# Fitting a nanobody to a mycobacterial Ryr domain

A surface that mixes charged side chains with exposed rings poses a double problem: a binder must cover the nonpolar patches without burying charges unpaired. Here that surface belongs to a ryanodine receptor Ryr domain-containing protein from Mycobacteriaceae, and the binder is a nanobody.

Target sequence: MWSGPVEPIAQAIHERWRSAQIAAGKPAPSWQELDESRRESSRDQARDIPAKLRAVGCDIAPLDRTRANDFAFADEEVERLASAEHARWVRERTADGWTPGDKDAARKTTPYLVPFEELPAEIADYDRDAVREIPRLLASVGLRVVRGRTPTLAP

Starting nanobody: QVQLQESGGGLVQPGGSLRLSCAASGFTYDISEDSWVRQAPGEGREWVSYITDWGDFIYYADSVKGRFTIARDNVKNTLYLLMDSLKSDDTAVYYCARSPAPMYGVVNPNTEIVWGQGTQVTVSS

The predicted pose of the binder on its target:
Amino acid sequence: MWSGPVEPIAQAIHERWRSAQIAAGKPAPSWQELDESRRESSRDQARDIPAKLRAVGCDIAPLDRTRANDFAFADEEVERLASAEHARWVRERTADGWTPGDKDAARKTTPYLVPFEELPAEIADYDRDAVREIPRLLASVGLRVVRGRTPTLAP
Amino acid sequence: QVQLQESGGGLVQPGGSLRLSCAASGFTYDISEDSWVRQAPGEGREWVSYITDWGDFIYYADSVKGRFTIARDNVKNTLYLLMDSLKSDDTAVYYCARSPAPMYGVVNPNTEIVWGQGTQVTVSS
């Protein structure tokens, strides 16, 4: 079972969010300034990356300094991985007591506890963008995506 | 189109309280971060507070921590700023803003901020 460097990957996810906030002129906390539940959300996303990659016939390897790291997922792979990421998010929210309903954090309700195919396109695009950034995220911690022998993306 | 309108500003004595409201109109199924930003006369804008779309993180500027509370009522599509223990330094025009929000730590690089028109808060003895 690959366990990988979950903490560095989780921190990299947060730093991407933080860098974008700063670029927009918004202040953003460091990893150390977060509460534990926010850090754990990033760790959960990091822990799921190996399973996502294997689902499309990919794996993780050390970054190869002798080669360009230009890996990109095919569009079909992006759709499958985005669906898997949304399913992970649904599981996380459900385990944390969230239920379907109008968006309301105090009541823990959200309209997005639906299958990926039922998401508004603008919402689904965030999942697609997250998937497309996995290779760059892994590179920031010395890792790269490689293609394995047999992808599992046949519908 | 999302449109934002603030209300609830006014004149208050030091130590007093105000509740600002920001009503959003338009279709809002997009993921967003909602903010309060203030601008005092002759100064730049200061981000006072923001709340992420899922409510899993709330930012407060150090100058307002413990005194201000941000809250969002998604049923009414309304953002609030509850201001307690007001000081003269809190005098400013307060704007609400809505920006595209990251989901799962991933950021939309095409961020556009929608601004309200502002409401004046004056803290004067």

Every structure and binding effect below is a computed estimate, plausible but unmeasured. Numbering runs sequentially along each chain, without an antibody scheme, and residues belong to the binder unless marked as the target's. Each step modifies the parent, the best design so far, and only improvements carry forward.

## Across the binding loops

Step 1. In the p.Asp30Gly/p.Asp53Gly/p.Tyr104Phe/p.Gly105Arg variant, the predicted hold on the target is weaker. In the parent, Asp53 forms a salt bridge with target Lys103, and Tyr104 rests against target Trp89. The variant cannot be placed reliably, so the cause remains open.

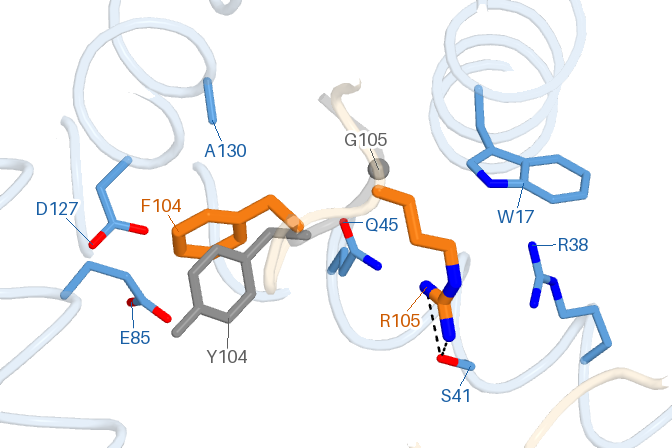
The p.Tyr104Phe/p.Gly105Arg substitutions near target Trp17, Gln45 and Glu85, with old side chains gray, new ones orange and target residues blue. Dashes in these pictures mark polar contacts in a single prediction; only those that persist from model to model count as bonds in the text.

Step 2. Consider p.Ile31Val/p.Tyr50Glu/p.Gly55Asp/p.Asn108Ser, which is predicted to improve binding. The pose shifts: position 50 trades a hydrogen bond to the target Pro27 backbone for a salt bridge with target Lys26, Asp55 bonds to target Ser41, and Val31 meets target Tyr112. No substitution can be credited alone. This variant becomes the parent.

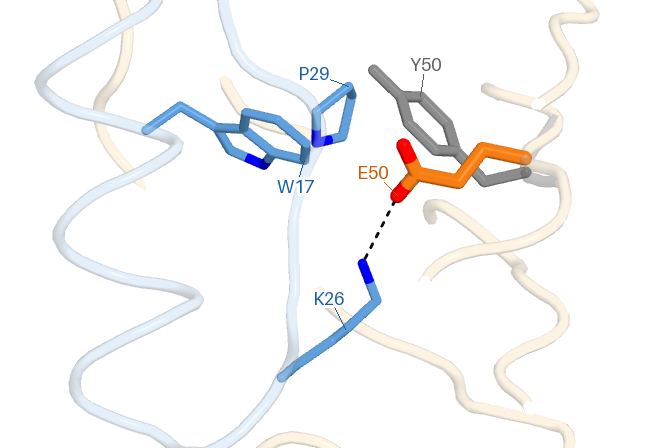
Position 50 (p.Tyr50Glu) near target Trp17 and Lys26, with the old binder laid onto the new pose.

Step 3. In the model, p.Glu33Ile/p.Tyr59Arg/p.Ser99Arg/p.Gly105Arg renders the binder far less sticky. No dependable pose emerges. The parent's Glu33 and Tyr59 both contact target Arg38, so removing an acid while adding arginines may create repulsion.

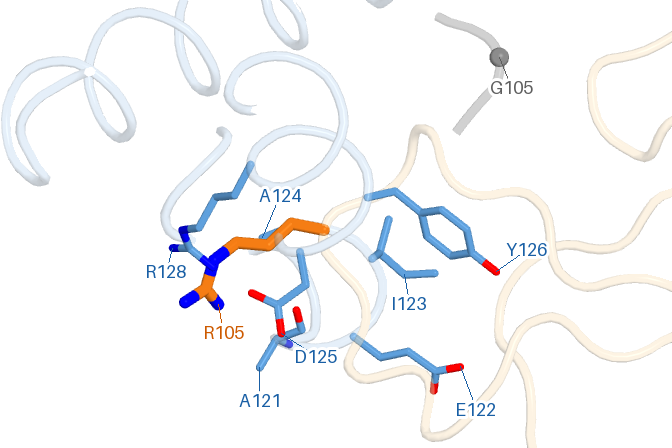
Position 105 (p.Gly105Arg) near target Glu122 and Tyr126, with the variant laid onto the parent's pose.

Step 4. According to the prediction, p.Asp30Glu/p.Thr52Asn/p.Trp54Phe/p.Ser108Arg binds about as well as the parent, which stays. Glu30 hydrogen-bonds to target Tyr112, and Arg108 pairs with target Asp129. Losses may offset these gains, since Phe54 lacks the tryptophan's contacts with target Arg93 and Tyr126.

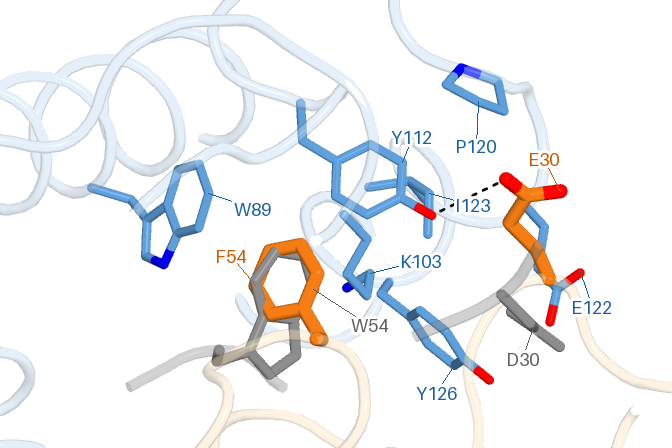
The p.Asp30Glu/p.Trp54Phe substitutions among target Trp89, Tyr112 and Ile123.

## CDR1 and its neighbors

Step 5. Incorporating p.Glu33Asp/p.Thr52Trp/p.Pro100Trp/p.Ile113His is expected to reduce affinity sharply. The pose is unresolved. Aspartate may be too short to preserve Glu33's salt bridge with target Arg38, or the tryptophans may crowd the interface.

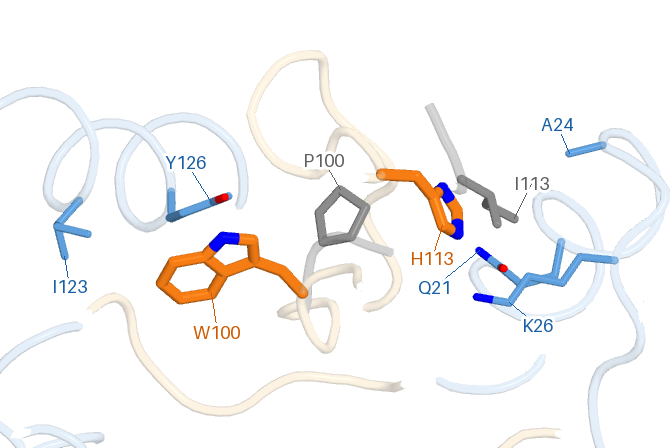
The p.Pro100Trp/p.Ile113His substitutions with target Ala24, Lys26 and Tyr126.

Step 6. In the p.Glu33Gln/p.Asp56Trp/p.Tyr59Ile/p.Ala101Trp variant, the computed hold is much weaker. Glutamine lacks the charge for a salt bridge, and isoleucine removes the ring that lies against target Pro29, Leu34 and Arg38. Without a trustworthy pose, either explanation is tentative.

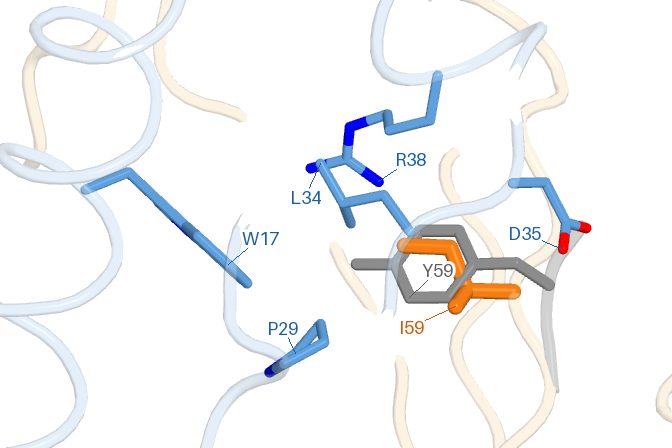
Position 59 (p.Tyr59Ile) near target Pro29, Leu34 and Arg38, with the variant laid onto the parent's pose.

Step 7. Consider p.Val31Ala, which worsens predicted binding. Valine fits against target Tyr112 and Ile123, whereas alanine only grazes target Lys103. This isolated substitution suggests that the nonpolar patch needs more than a methyl group to cover it.

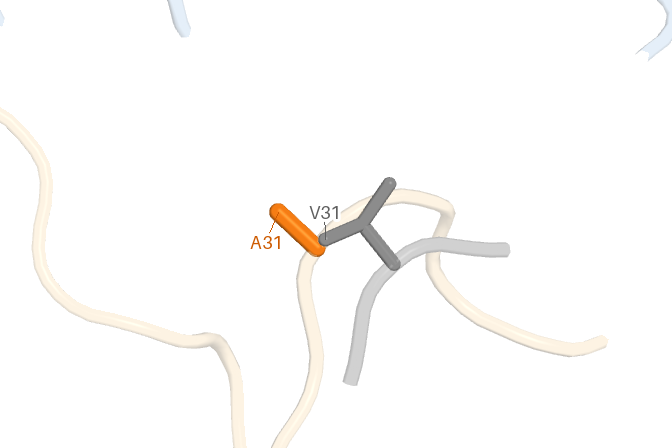
Position 31 (p.Val31Ala), with the old binder laid onto the new pose.

Step 8. As modelled, p.Tyr29Thr/p.Glu33Arg/p.Glu50Ile/p.Tyr104His makes the binder much less sticky. It removes the acids paired with target Arg38 and Lys26, along with the tyrosine bonded to target Lys52 and Glu85. Any of these losses could matter, and the new geometry is uncertain.

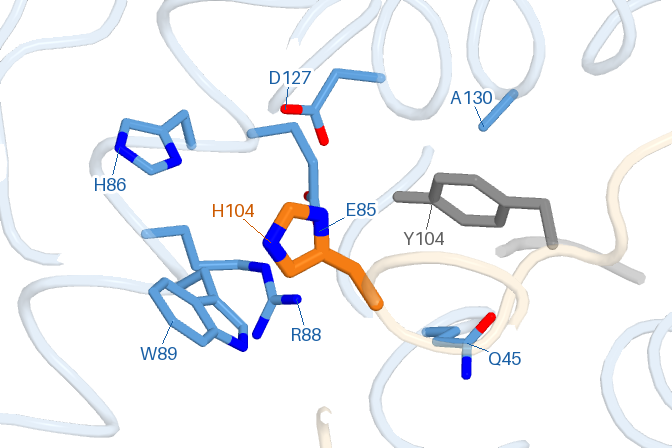
Position 104 (p.Tyr104His) near target Gln45 and Glu85, with the variant laid onto the parent's pose.

## Around the target helix bearing Glu122 and Tyr126

Step 9. According to the prediction, p.Asp30Glu/p.Thr52Asn/p.Trp54Tyr/p.Pro100Lys binds better than the parent and replaces it. In a shifted pose, the longer Glu30 reaches target Tyr112, Tyr54 lies against target Ile123 and Tyr126, and Lys100 brings positive charge beside target Glu122. Step 4 includes Glu30 and Asn52 without net benefit, which points toward Tyr54 or Lys100 but isolates neither.

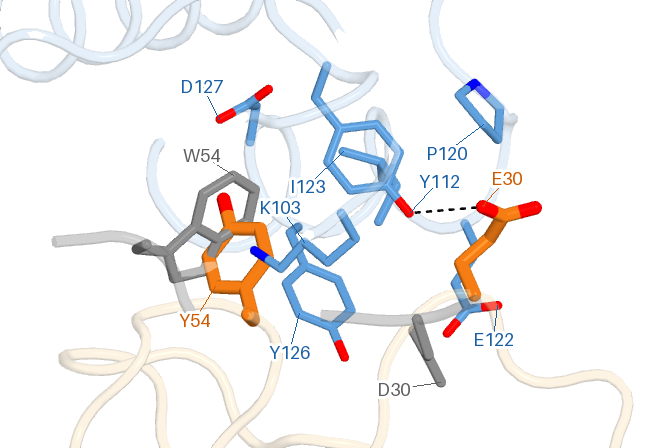
The p.Asp30Glu/p.Trp54Tyr substitutions with target Tyr112, Glu122 and Tyr126.

Step 10. Incorporating p.Tyr29Asn/p.Glu50Ile/p.Met103Tyr/p.Val106Asn lowers predicted affinity. Tyr103 gains hydrogen bonds to target Glu85 and Arg88. However, Asn106 gives up valine's packing against target Asp129, Ala130 and Glu133, and Glu30 loses its bond to target Tyr112. The new polar contacts apparently fail to compensate.

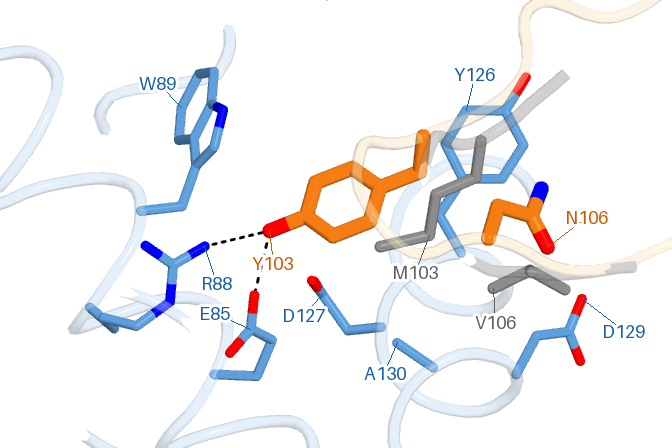
The p.Met103Tyr/p.Val106Asn substitutions near target Glu85, Arg88 and Asp129.

Step 11. In the p.Tyr54Met/p.Phe57Trp/p.Lys100Val/p.Ala101Met variant, the modelled hold is far weaker. The binder sits differently: position 54 leaves target Ile123 and Tyr126, position 100 leaves target Glu122, and position 101 loses its backbone hydrogen bond to target Tyr126. Poorer anchoring on this helix is a plausible cause.

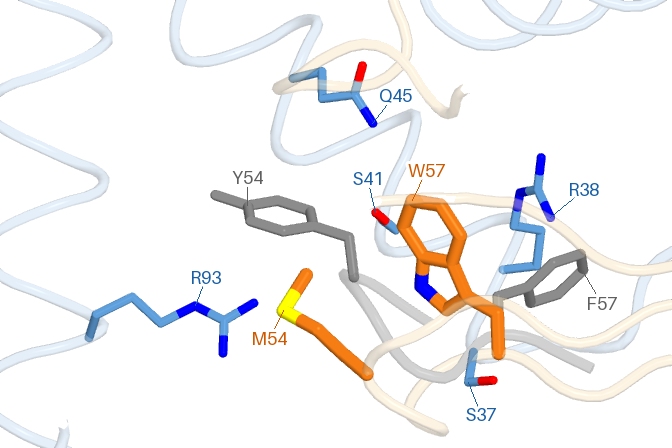
The p.Tyr54Met/p.Phe57Trp substitutions near target Arg38 and Arg93, with the old binder laid onto the new pose.

Step 12. Consider p.Lys100Ile, which greatly worsens computed binding. Isoleucine settles against target Tyr126 instead of target Glu122, the pose shifts, and Glu30 also loses contact with target Glu122. Lysine's long, positive side chain may help these acids sit close together.

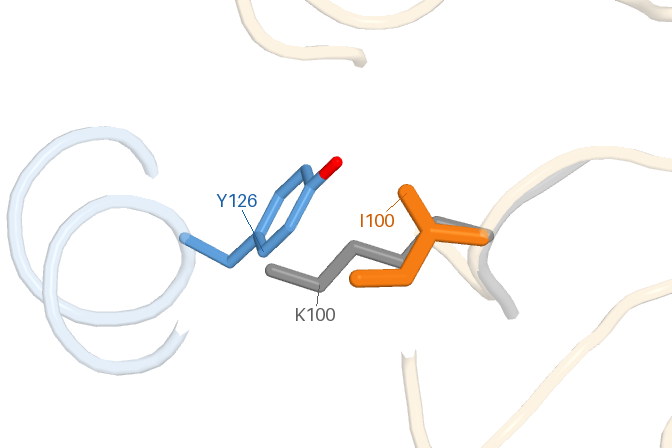
Position 100 (p.Lys100Ile) beside target Tyr126, with the old binder laid onto the new pose.

## The target's N-terminal helix and adjoining loop

Step 13. In the model, p.Tyr29Phe/p.Glu33Ile/p.Glu50Tyr/p.Lys100Pro renders the binder far less sticky. No credible pose results. Removing Lys100, or Glu33 (now paired with target Lys26), could be responsible.

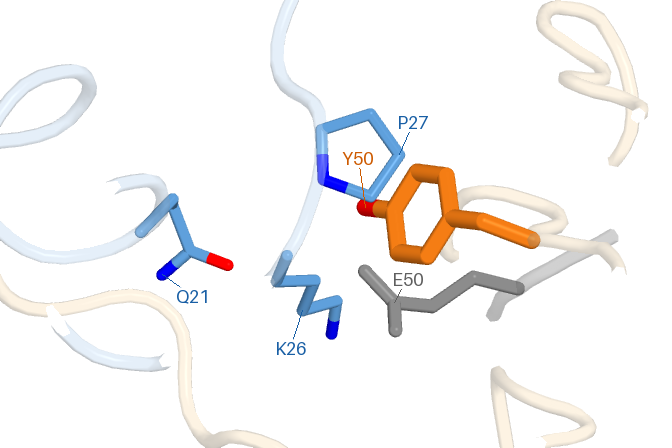
Position 50 (p.Glu50Tyr) near target Gln21, Lys26 and Pro27.

Step 14. According to the prediction, p.Glu30Trp/p.Tyr104Val/p.Gly105Ile/p.Val106Trp binds much worse than the parent. Both tryptophans find packing partners, but the pose shifts. Position 30 loses its hydrogen bond to target Tyr112, position 104 loses those to target His14 and Ser42, and Tyr54 leaves target Ile123 and Tyr126. Added bulk seems a poor replacement for these interactions.

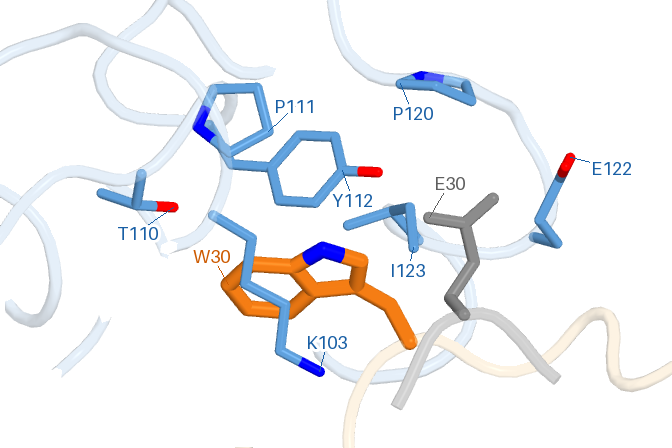
Position 30 (p.Glu30Trp) near target Lys103, Pro111 and Tyr112.

Step 15. Incorporating p.Glu50Tyr is expected to boost affinity greatly, and the variant becomes the parent. Glu50 only skims the target, whereas tyrosine hydrogen-bonds to target Gln21 and the target Pro27 backbone. Glu33 also gains a bond to target Gln21. The rigid ring probably holds its hydroxyl within reach of these partners. This restores the starting residue and shows how grouped substitutions, as in steps 2 and 13, can hide one position's preference.

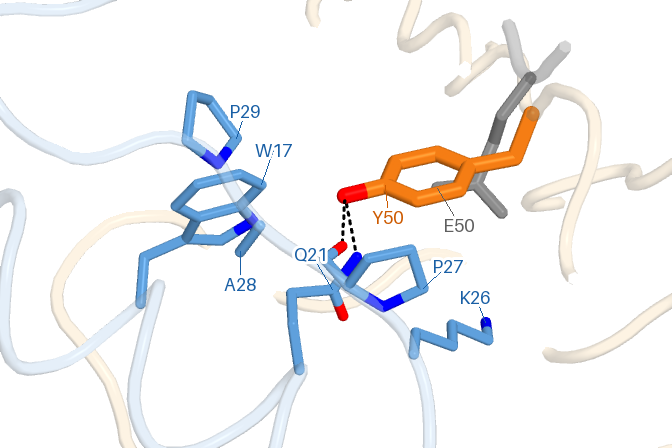
Position 50 (p.Glu50Tyr) with target Trp17, Gln21 and Pro27.

Step 16. In the p.Glu30Asp/p.Val31Ile/p.Lys100Pro/p.Gly105Phe variant, the predicted hold is weaker. Ile31 keeps valine's partners, and Phe105 nestles against target Ile13, Ile134 and Leu137, while Tyr104 leaves target Ile13. Asp30 lies near target Glu122 without Lys100 alongside, so repulsion may contribute.

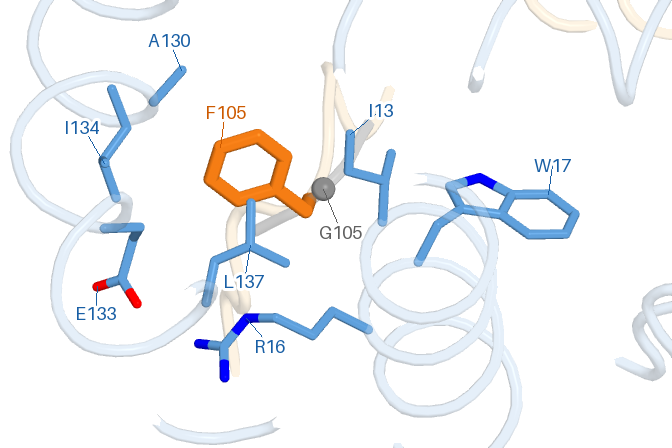
Position 105 (p.Gly105Phe) among target Ile13, Ile134 and Leu137.

## The whole interface

The best design comes from step 15 and is predicted to bind far better than the start. It carries p.Asp30Glu/p.Ile31Val/p.Thr52Asn/p.Trp54Tyr/p.Gly55Asp/p.Pro100Lys/p.Asn108Ser, and its interface is modelled with confidence.

Final sequence: QVQLQESGGGLVQPGGSLRLSCAASGFTYEVSEDSWVRQAPGEGREWVSYINDYDDFIYYADSVKGRFTIARDNVKNTLYLLMDSLKSDDTAVYYCARSKAPMYGVVSPNTEIVWGQGTQVTVSS

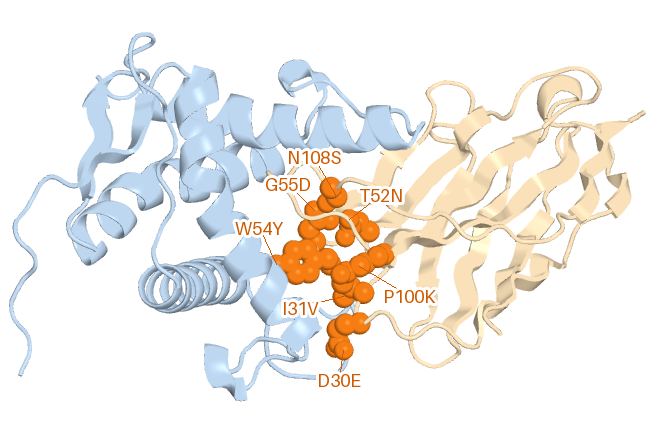
The whole complex, with the target pale blue, the binder pale orange and side chains differing from the start as orange spheres.

Single substitutions give the firmest guidance. The predictions favor a hydrogen-bonding tyrosine at 50 for target Gln21 and Pro27, a lysine at 100 beside target Glu122, and a nonpolar side chain larger than alanine at 31 for target Tyr112 and Ile123.

More tentatively, they favor glutamate at 30 to reach target Tyr112, glutamate at 33 to pair with target Lys26, an aromatic ring at 54 against target Ile123 and Tyr126, and tyrosine at 104 against target His14 and Trp17. Every variant replacing Glu33, Tyr104 or Gly105 fares worse, although always alongside other substitutions. The predictions therefore argue against removing complementary charges, or adding CDR3 bulk merely to gain contact.